# Designing an antibody Fv against an Actinomycetes transcriptional regulator

The target is a transcriptional regulator from Actinomycetes, or possibly one domain of it: MAGKLLYRDIVPYETPSSLSALHGPASGVLELPITVHWGPSRRFDLSDTGQRRMAYRALVREGTPEVQEALLNETLLRAEWAELILPERCRALWEERFPELAA

The starting antibody Fv, with each chain numbered sequentially: VH: EVQLVESGGGLVQPGGSLRLSCAASGFTLDKASFHWVRQAPGKGLEWVAGIGTLLGRTYYADSVKGRFTISADTSKNTAYLQMNSLRAEDTAVYYCARSPNADSIYFYYWGQGTLVTVSS VL: DIQMTQSPSSLSASVGDRVTITCRASQFIDDEFLAWYQQKPGKAPKLLIYGASNLDSGVPSRFSGSGSGTDFTLTISSLQPEDFATYYCQQLSSRPYTFGQGTKVEIK

Structure prediction before any mutation:
């Protein structure tokens, strides 16, 4: 097993309380806490598709409910959900809790 | 030990069909993704199709969309690639690749490949 | 689609040399979704590095990866005869999952 995979095997995925609780910014630059992104830059331009998807994947996979609710935007998440590359167990957990994402 | 074995390759005329199989064996019955990656003779690697076995969702490269169908039978731990309307440019060694579990996206396990030749 | 461009396309080096292969993405990608593979003639690819910099189990420590964003590097610190192979980078940040065109490493 790859070392990073072993770490993720013991850290659970979490979800927000509801999609309507997601009140993050819809535009501009998003800064991620170090707890969800350990790269050299934690600032992501939401107008850039690649950067937006990097930030959103990190928040979905690594975020606590509080961080997710503060930084994810419901409209953007719904629009981007199909294109986010996520581990299958993570995607399944979110879609089980929020079936509207599976549309 | 996880092992992937592809089968079903061969010689086929343009416009023909083939069905490839990728049988997985080992100690893990975990849900994972399967992928088909092809390599034309003397060329690089090209991702062709993927399936997540937990949700059953399928994805295709534009070059094969509408002609190829990926599927899986989780009870047999086997993935399939139905290839229709084959063209000369589909000639390649077809590799099956698999993620190690449902928490990974990496192409960790690979089979040894099966050759598909599309020629008149 | 995200294009992955490797440089050089081929190289020749002596045993003991430091070898550097670069991979450039046409768009920003998540380094967690950048992988490197080794492929020997007639064999399937073998995963070397995942997440741009994490060495897979059983891979010799002379291999290392670095980079983020659009520019990534695979380094072999002291080339060995068994490292004679073609190397590919791959992005898994966006479908379709694309590979670099490959870098063939030959020993002088």
């Amino acid at each position: 097993m790859a070392g990073k995979l072993l770490y993720r095997d013991i850290v659970p995925y979490e979800t927000p309380s509801s999609l309507s609780a997601l009140h993050g910014p819809a535009s501009g630059v998003l800064e991620l806490p170090i707890t969800v992104h350990w790269g050299p830059s934690r600032r992501f331009d939401l107008s850039d598709t690649g950067q937006r998807r990097m930030a959103y994947r990190a928040l979905v996979r690594e975020g606590t409910p509080e961080v997710q609710e503060a930084l994810l935007n419901e409209t953007l998440l719904r629009a981007e959900w199909a294109e986010l590359i996520l581990p299958e167990r993570c995607r399944a957990l979110w879609e089980e809790r929020f079936p509207e994402l599976a549309a | 030990e996880v092992q992937l074995v592809e089968s079903g390759g061969g010689l086929v005329q343009p416009g023909g069909s083939l069905r490839l199989s990728c049988a997985a064996s080992g100690f893990t019955l975990d849900k994972a993704s399967f992928h088909w990656v092809r390599q034309a003779p003397g060329k690089g690697l090209e991702w062709v199709a993927g399936i997540g076995t937990l949700l059953g969702r399928t994805y295709y490269a534009d070059s094969v969309k509408g002609r190829f169908t990926i599927s899986a039978d989780t009870s047999k731990n086997t993935a399939y690639l139905q290839m229709n309307s084959l063209r000369a440019e589909d000639t390649a060694v077809y590799y099956c690749a698999r993620s190690p579990n449902a928490d990974s996206i990496y192409f960790y396990y690979w089979g040894q490949g099966t050759l598909v030749t599309v020629s008149s | 689609d995200i294009q992955m461009t490797q440089s050089p396309s081929s190289l020749s080096a002596s045993v003991g040399d430091r070898v550097t292969i670069t991979c450039r993405a046409s768009q920003f990608i998540d380094d967690e979704f950048l992988a490197w593979y080794q492929q020997k003639p007639g064999k399937a690819p073998k995963l070397l590095i995942y997440g741009a910099s994490n060495l897979d189990s059983g891979v010799p420590s002379r291999f290392s990866g670095s980079g983020s964003g659009t520019d990534f590097t695979l380094t072999i610190s002291s080339l060995q005869p068994e490292d004679f192979a073609t190397y590919y980078c791959q992005q898994l940040s966006s479908r379709p999952y694309t590979f670099g065109q490959g870098t063939k490493v030959e020993i002088k």

All structures and effects on binding described here are computed predictions, and none has been measured.

1. What happens when heavy-chain D103N and S104M are made together in CDR-H3? The design underperforms the starting sequence in silico. Heavy-chain D103 forms a salt bridge with target R89, hydrogen-bonds to target Y13 and rests against both. Asparagine keeps the hydrogen bond but loses the salt bridge and settles against target P87. Heavy-chain S104 only grazes the target, and methionine finds no lasting partner. The missing charge is a likely cause, though the substitutions are not tested separately.

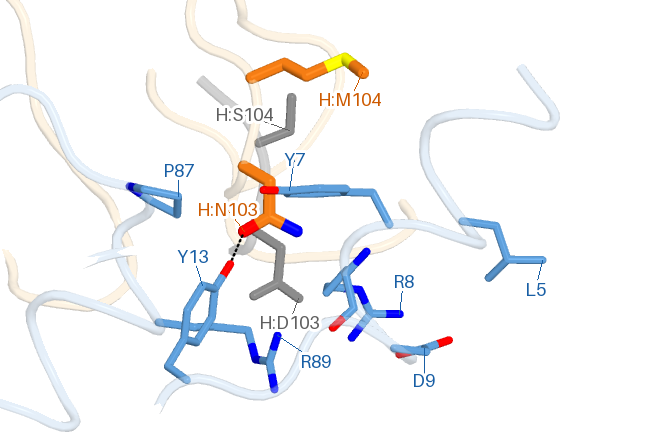
Heavy-chain D103N and S104M near target Y13, P87 and R89, with old side chains gray, new ones orange and target residues blue. Throughout, dashed lines are the polar contacts of just the one model drawn; some don't hold up in repeat predictions, and the text doesn't count them.

2. How does heavy-chain A102P, in the same loop, affect the design? The modelled interaction stays about as strong, so the starting sequence remains the parent sequence. Alanine makes backbone hydrogen bonds with target E88 and R89 and lies against R89. Proline keeps only the bond to E88, and neighbouring contacts shift. These losses carry no clear penalty, which the contacts do not explain.

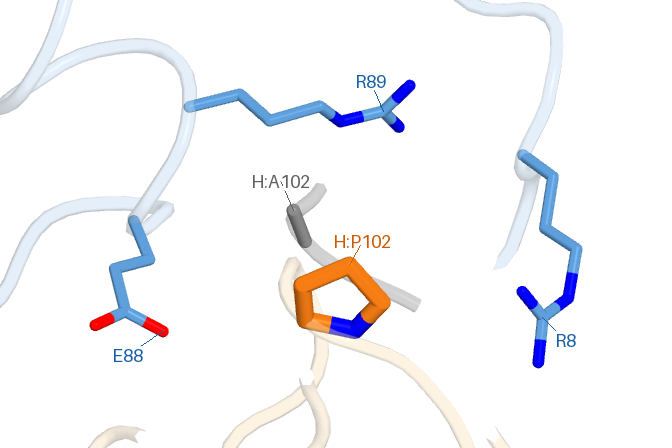
Heavy-chain A102P beside target R8, E88 and R89.

3. What comes of pairing heavy-chain N101M in CDR-H3 with light-chain F28D in CDR-L1? The modelled interaction gets much weaker. Methionine reaches target D9, where asparagine had no stable contact. Light-chain F28 lies against target Q51, and aspartate adds a hydrogen bond there but brings its negative charge close to target D48. That repulsion may contribute, as may the loss of backbone hydrogen bonds from heavy-chain T53 to target E88 and heavy-chain A102 to target R89.

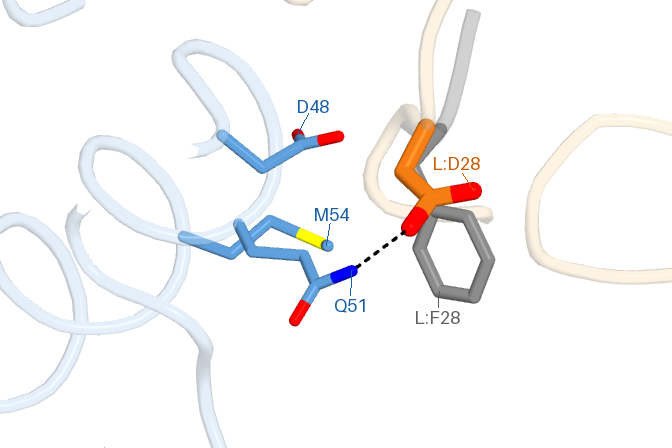
Light-chain F28D with target D48, Q51 and M54.

4. How does a design with light-chain S57V in CDR-L2 and L92Y in CDR-L3 fare? It underperforms the parent sequence in silico. Valine loses the serine's faint contact with target M1, while tyrosine, like leucine, only brushes target I85. Further away, heavy-chain A102 lets go of target R89 and heavy-chain L54 of target A92, which suggests an indirect effect on how the antibody sits.

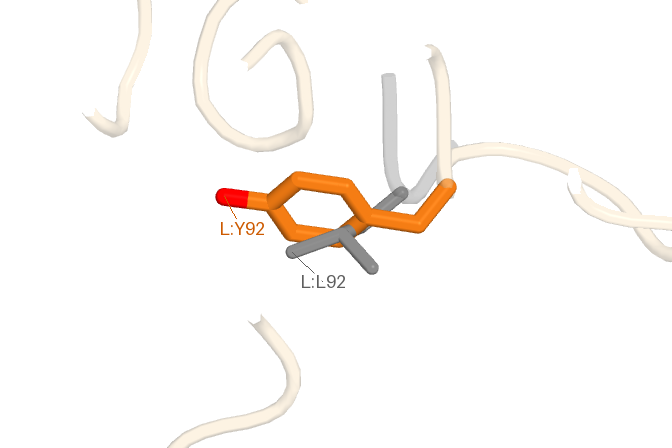
Light-chain L92Y, with no target residue near enough to draw.

5. What does the framework substitution light-chain Y50V do? It leaves predicted binding essentially unchanged and is not carried forward. Neither tyrosine nor valine holds a consistent contact with the target, which probably explains why the ring is dispensable.

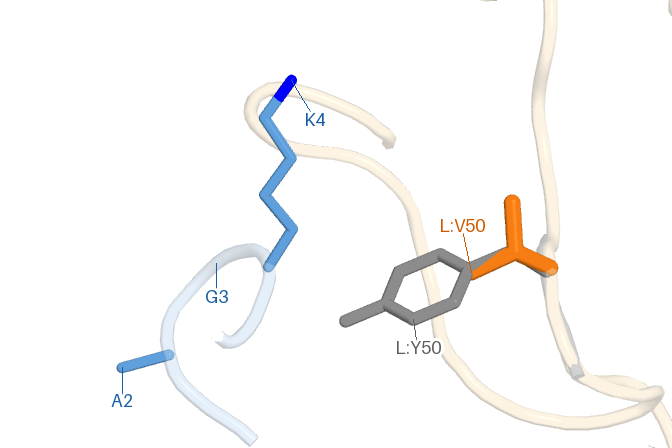
Light-chain Y50V with target A2, G3 and K4.

6. What follows from heavy-chain R57P in CDR-H2 together with light-chain S93L in CDR-L3? The design underperforms by a wide margin in silico. In the parent sequence, heavy-chain R57 forms a salt bridge with target E95, despite lying near the positive target R91, and light-chain S93 hydrogen-bonds to target R57. The new design cannot be placed reliably on the target, so its contacts are unknown. Proline removes a charge and restricts the backbone, leucine removes a hydroxyl, and either could matter.

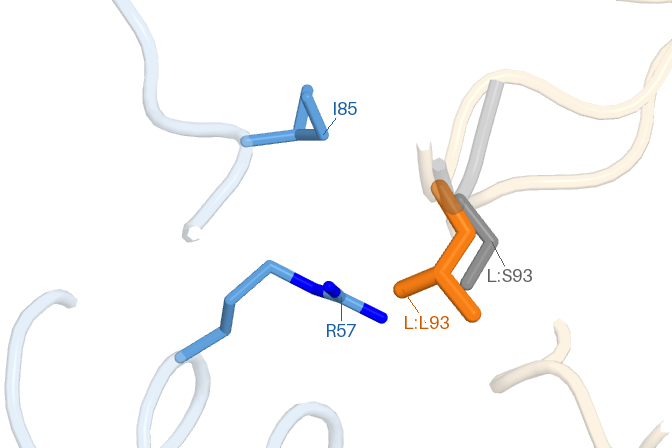
Light-chain S93L overlaid on the parent sequence's pose, with target R57 and I85.

7. And if heavy-chain R57P is paired with light-chain S93D? Again the modelled interaction gets much weaker, and no dependable binding arrangement emerges. Aspartate could in principle complement target R57, the serine's partner, while proline cannot replace the salt bridge to target E95. The proline shared by both designs is a natural suspect, but it is never tried alone.

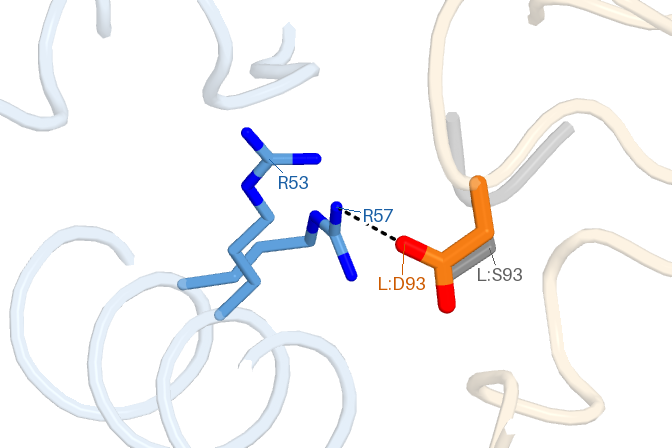
Light-chain S93D with target R53 and R57.

8. What is the effect of heavy-chain D103I by itself? This design greatly underperforms in silico. Isoleucine touches target D9 but gives up the aspartate's hydrogen bond to target Y13 and salt bridge with target R89. CDR-H2 also loses some of its hold on target E88. This single substitution shows that the position matters, most likely because a carboxylate suits both the arginine's charge and the tyrosine's hydroxyl.

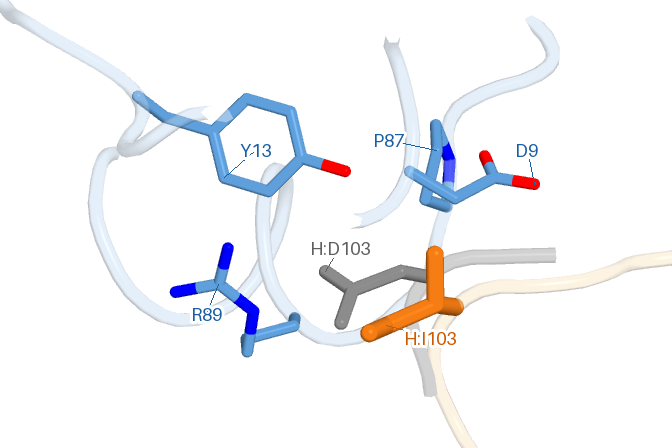
Heavy-chain D103I among target D9, Y13, P87 and R89.

9. Where do heavy-chain L55D in CDR-H2 and N101R in CDR-H3 lead? They make the modelled interaction far weaker. Heavy-chain L55 nestles against target E88, R91 and A92, whereas heavy-chain N101 has no regular partner. Aspartate would trade that nonpolar surface for a negative charge near target E88. This is a plausible cause, but the new complex is too uncertain to inspect, and the arginine may share the blame.

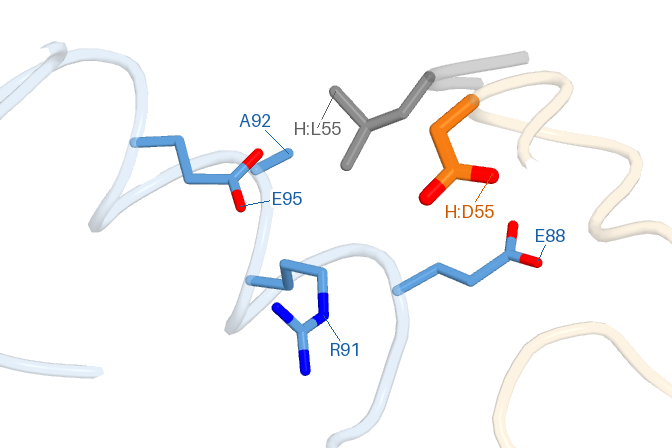
Heavy-chain L55D with target E88, R91, A92 and E95.

10. What about heavy-chain G56D, one position along CDR-H2? The design outperforms the parent sequence in silico and takes its place. Glycine and aspartate both merely skim target E88, so the contacts do not account for the gain. Replacing a flexible glycine might steady the loop, but that is conjecture.

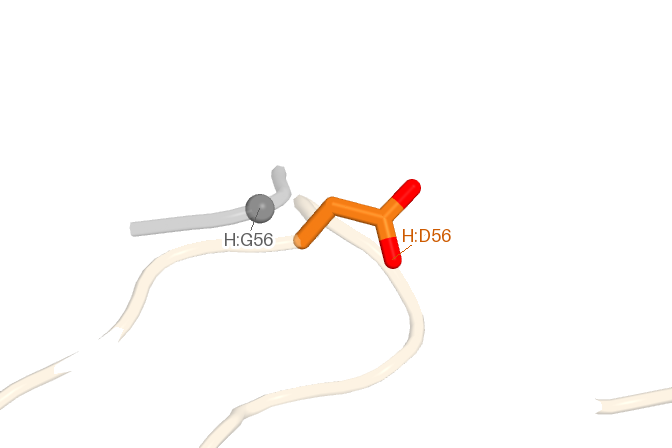
Heavy-chain G56D, with no target residue within drawing range.

11. With heavy-chain G56D in place, what do heavy-chain L29D in CDR-H1 and A102P in CDR-H3 do? The design performs about the same in silico, and neither substitution is kept. Aspartate gains a salt bridge with target R89, where leucine had no lasting contact. Proline again loses the backbone bond to target R89, and contacts with target A92 and I85 drop away elsewhere. The gains and losses may cancel.

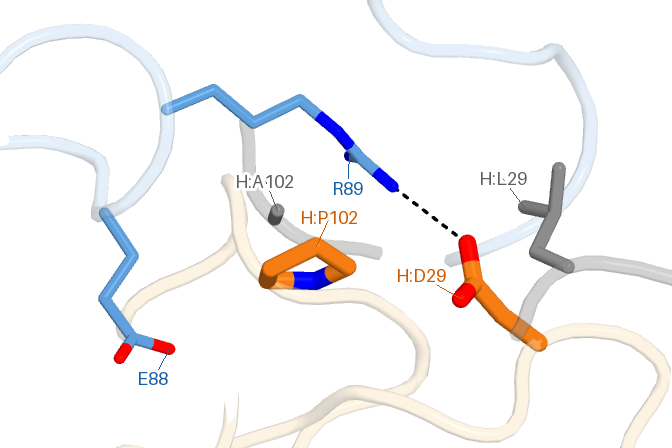
Heavy-chain A102P and L29D with target E88 and R89.

12. How do heavy-chain K31D in CDR-H1 and Y106F in CDR-H3 play out? Predicted binding holds level, and the parent sequence stays. Neither position engages the target consistently before or after, which probably lets them tolerate a reversed charge and a lost hydroxyl. Light-chain F33 picks up a contact with target I85, without evident benefit.

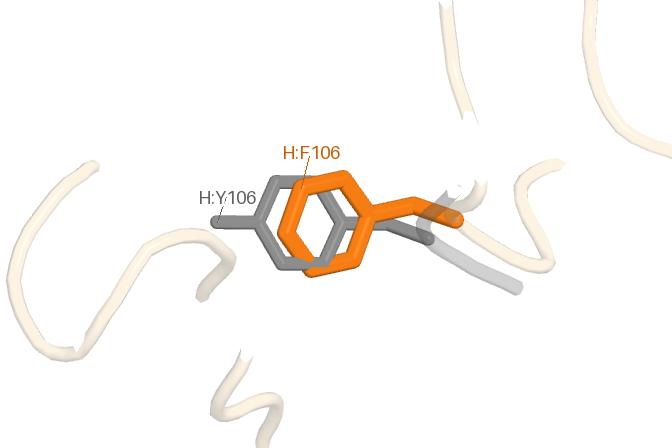
Heavy-chain Y106F, with no target residue close enough to show.

13. What results from heavy-chain L54Y in CDR-H2? The modelled interaction gets weaker. Tyrosine keeps the leucine's backbone hydrogen bond to target E88 and still lies against target E88, R89 and A92, so the contacts offer no explanation. The larger, rigid ring may fit this surface less comfortably.

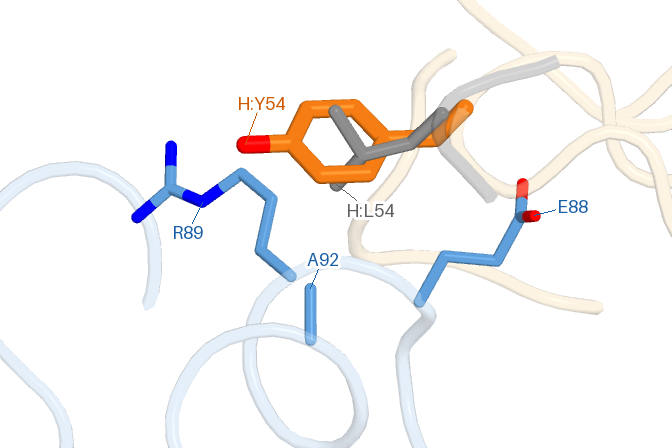
Heavy-chain L54Y with target E88, R89 and A92.

14. What happens when light-chain F33L and L34F swap two neighbours in CDR-L1? The modelled interaction gets stronger, and both substitutions join the parent sequence. Light-chain F33 leans on target R57, while leucine touches both target R57 and I85. Light-chain position 34 has no steady contact in either form. Light-chain E32 gains a salt bridge with target R57, although light-chain S93 loses a hydrogen bond to it and heavy-chain I105 leaves target I85. The swap may seat the acidic loop better against the arginine, but neither substitution can be credited alone.

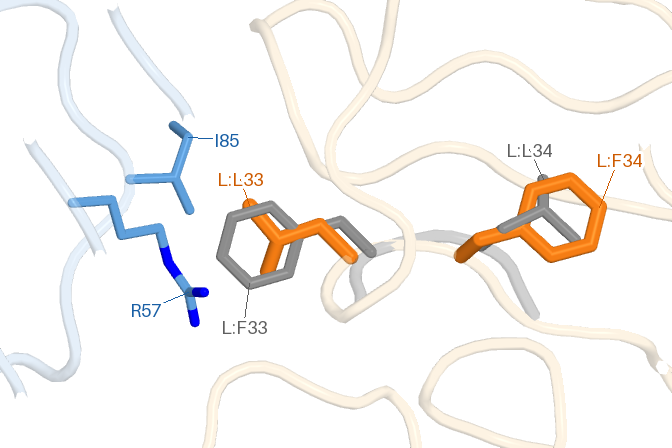
Light-chain F33L and L34F with target R57 and I85.

15. How does heavy-chain D103L in CDR-H3 combine with light-chain S94R in CDR-L3? The design heavily underperforms in silico, and its placement on the target is unresolved. Leucine cannot make the aspartate's polar bonds to target Y13 and R89, a likely cost given the other substitutions there. Light-chain S94 lightly touches target R53 and I85, so arginine might also meet repulsion from R53.

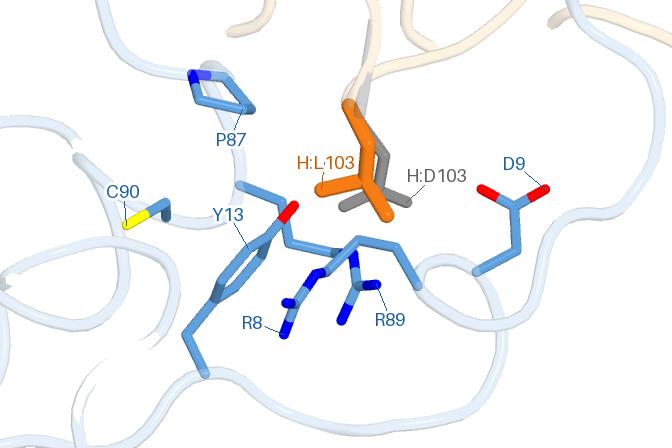
Heavy-chain D103L overlaid on the parent sequence's pose, with target residues including Y13, P87 and R89.

The best design overall carries heavy-chain G56D and light-chain F33L and L34F, and far outperforms the starting sequence in silico: VH: EVQLVESGGGLVQPGGSLRLSCAASGFTLDKASFHWVRQAPGKGLEWVAGIGTLLDRTYYADSVKGRFTISADTSKNTAYLQMNSLRAEDTAVYYCARSPNADSIYFYYWGQGTLVTVSS VL: DIQMTQSPSSLSASVGDRVTITCRASQFIDDELFAWYQQKPGKAPKLLIYGASNLDSGVPSRFSGSGSGTDFTLTISSLQPEDFATYYCQQLSSRPYTFGQGTKVEIK

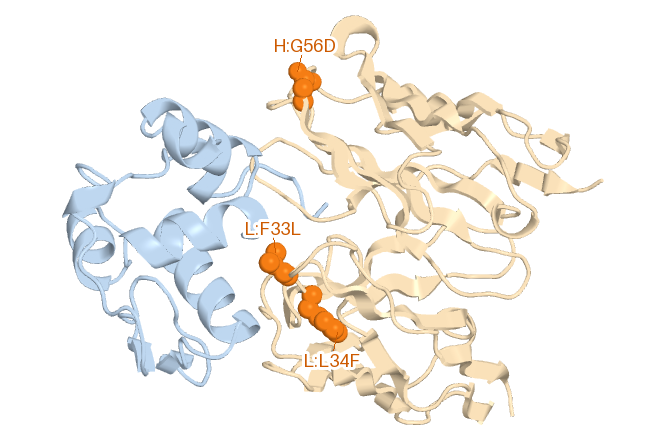
The final complex, with the target pale blue, the antibody pale orange and side chains that differ from the start as orange spheres.

In this confidently modelled complex, the heavy chain holds the target surface around E88 and R89. The predictions favor aspartate at heavy-chain 103, facing target R89 and Y13, and leucines at heavy-chain 54 and 55. Backbone hydrogen bonds from heavy-chain 53 to 55 and 102 anchor target E88. Heavy-chain R57 pairs with target E95, and aspartate is preferred to glycine at heavy-chain 56, for unclear reasons.

On the light chain, the favored design sets acidic D30 and E32 against target R57, with E32 also reaching target R61. Aromatic light-chain F28 covers target G50, Q51 and M54. Light-chain L33, introduced together with F34, joins light-chain R95 and Y97 around target I85.

The predictions argue against removing the charge at heavy-chain 103 or placing tyrosine at heavy-chain 54. Less certainly, since the evidence comes from paired substitutions, they discourage proline at heavy-chain 57 and aspartate at heavy-chain 55 or light-chain 28, where the target already has an acidic residue nearby.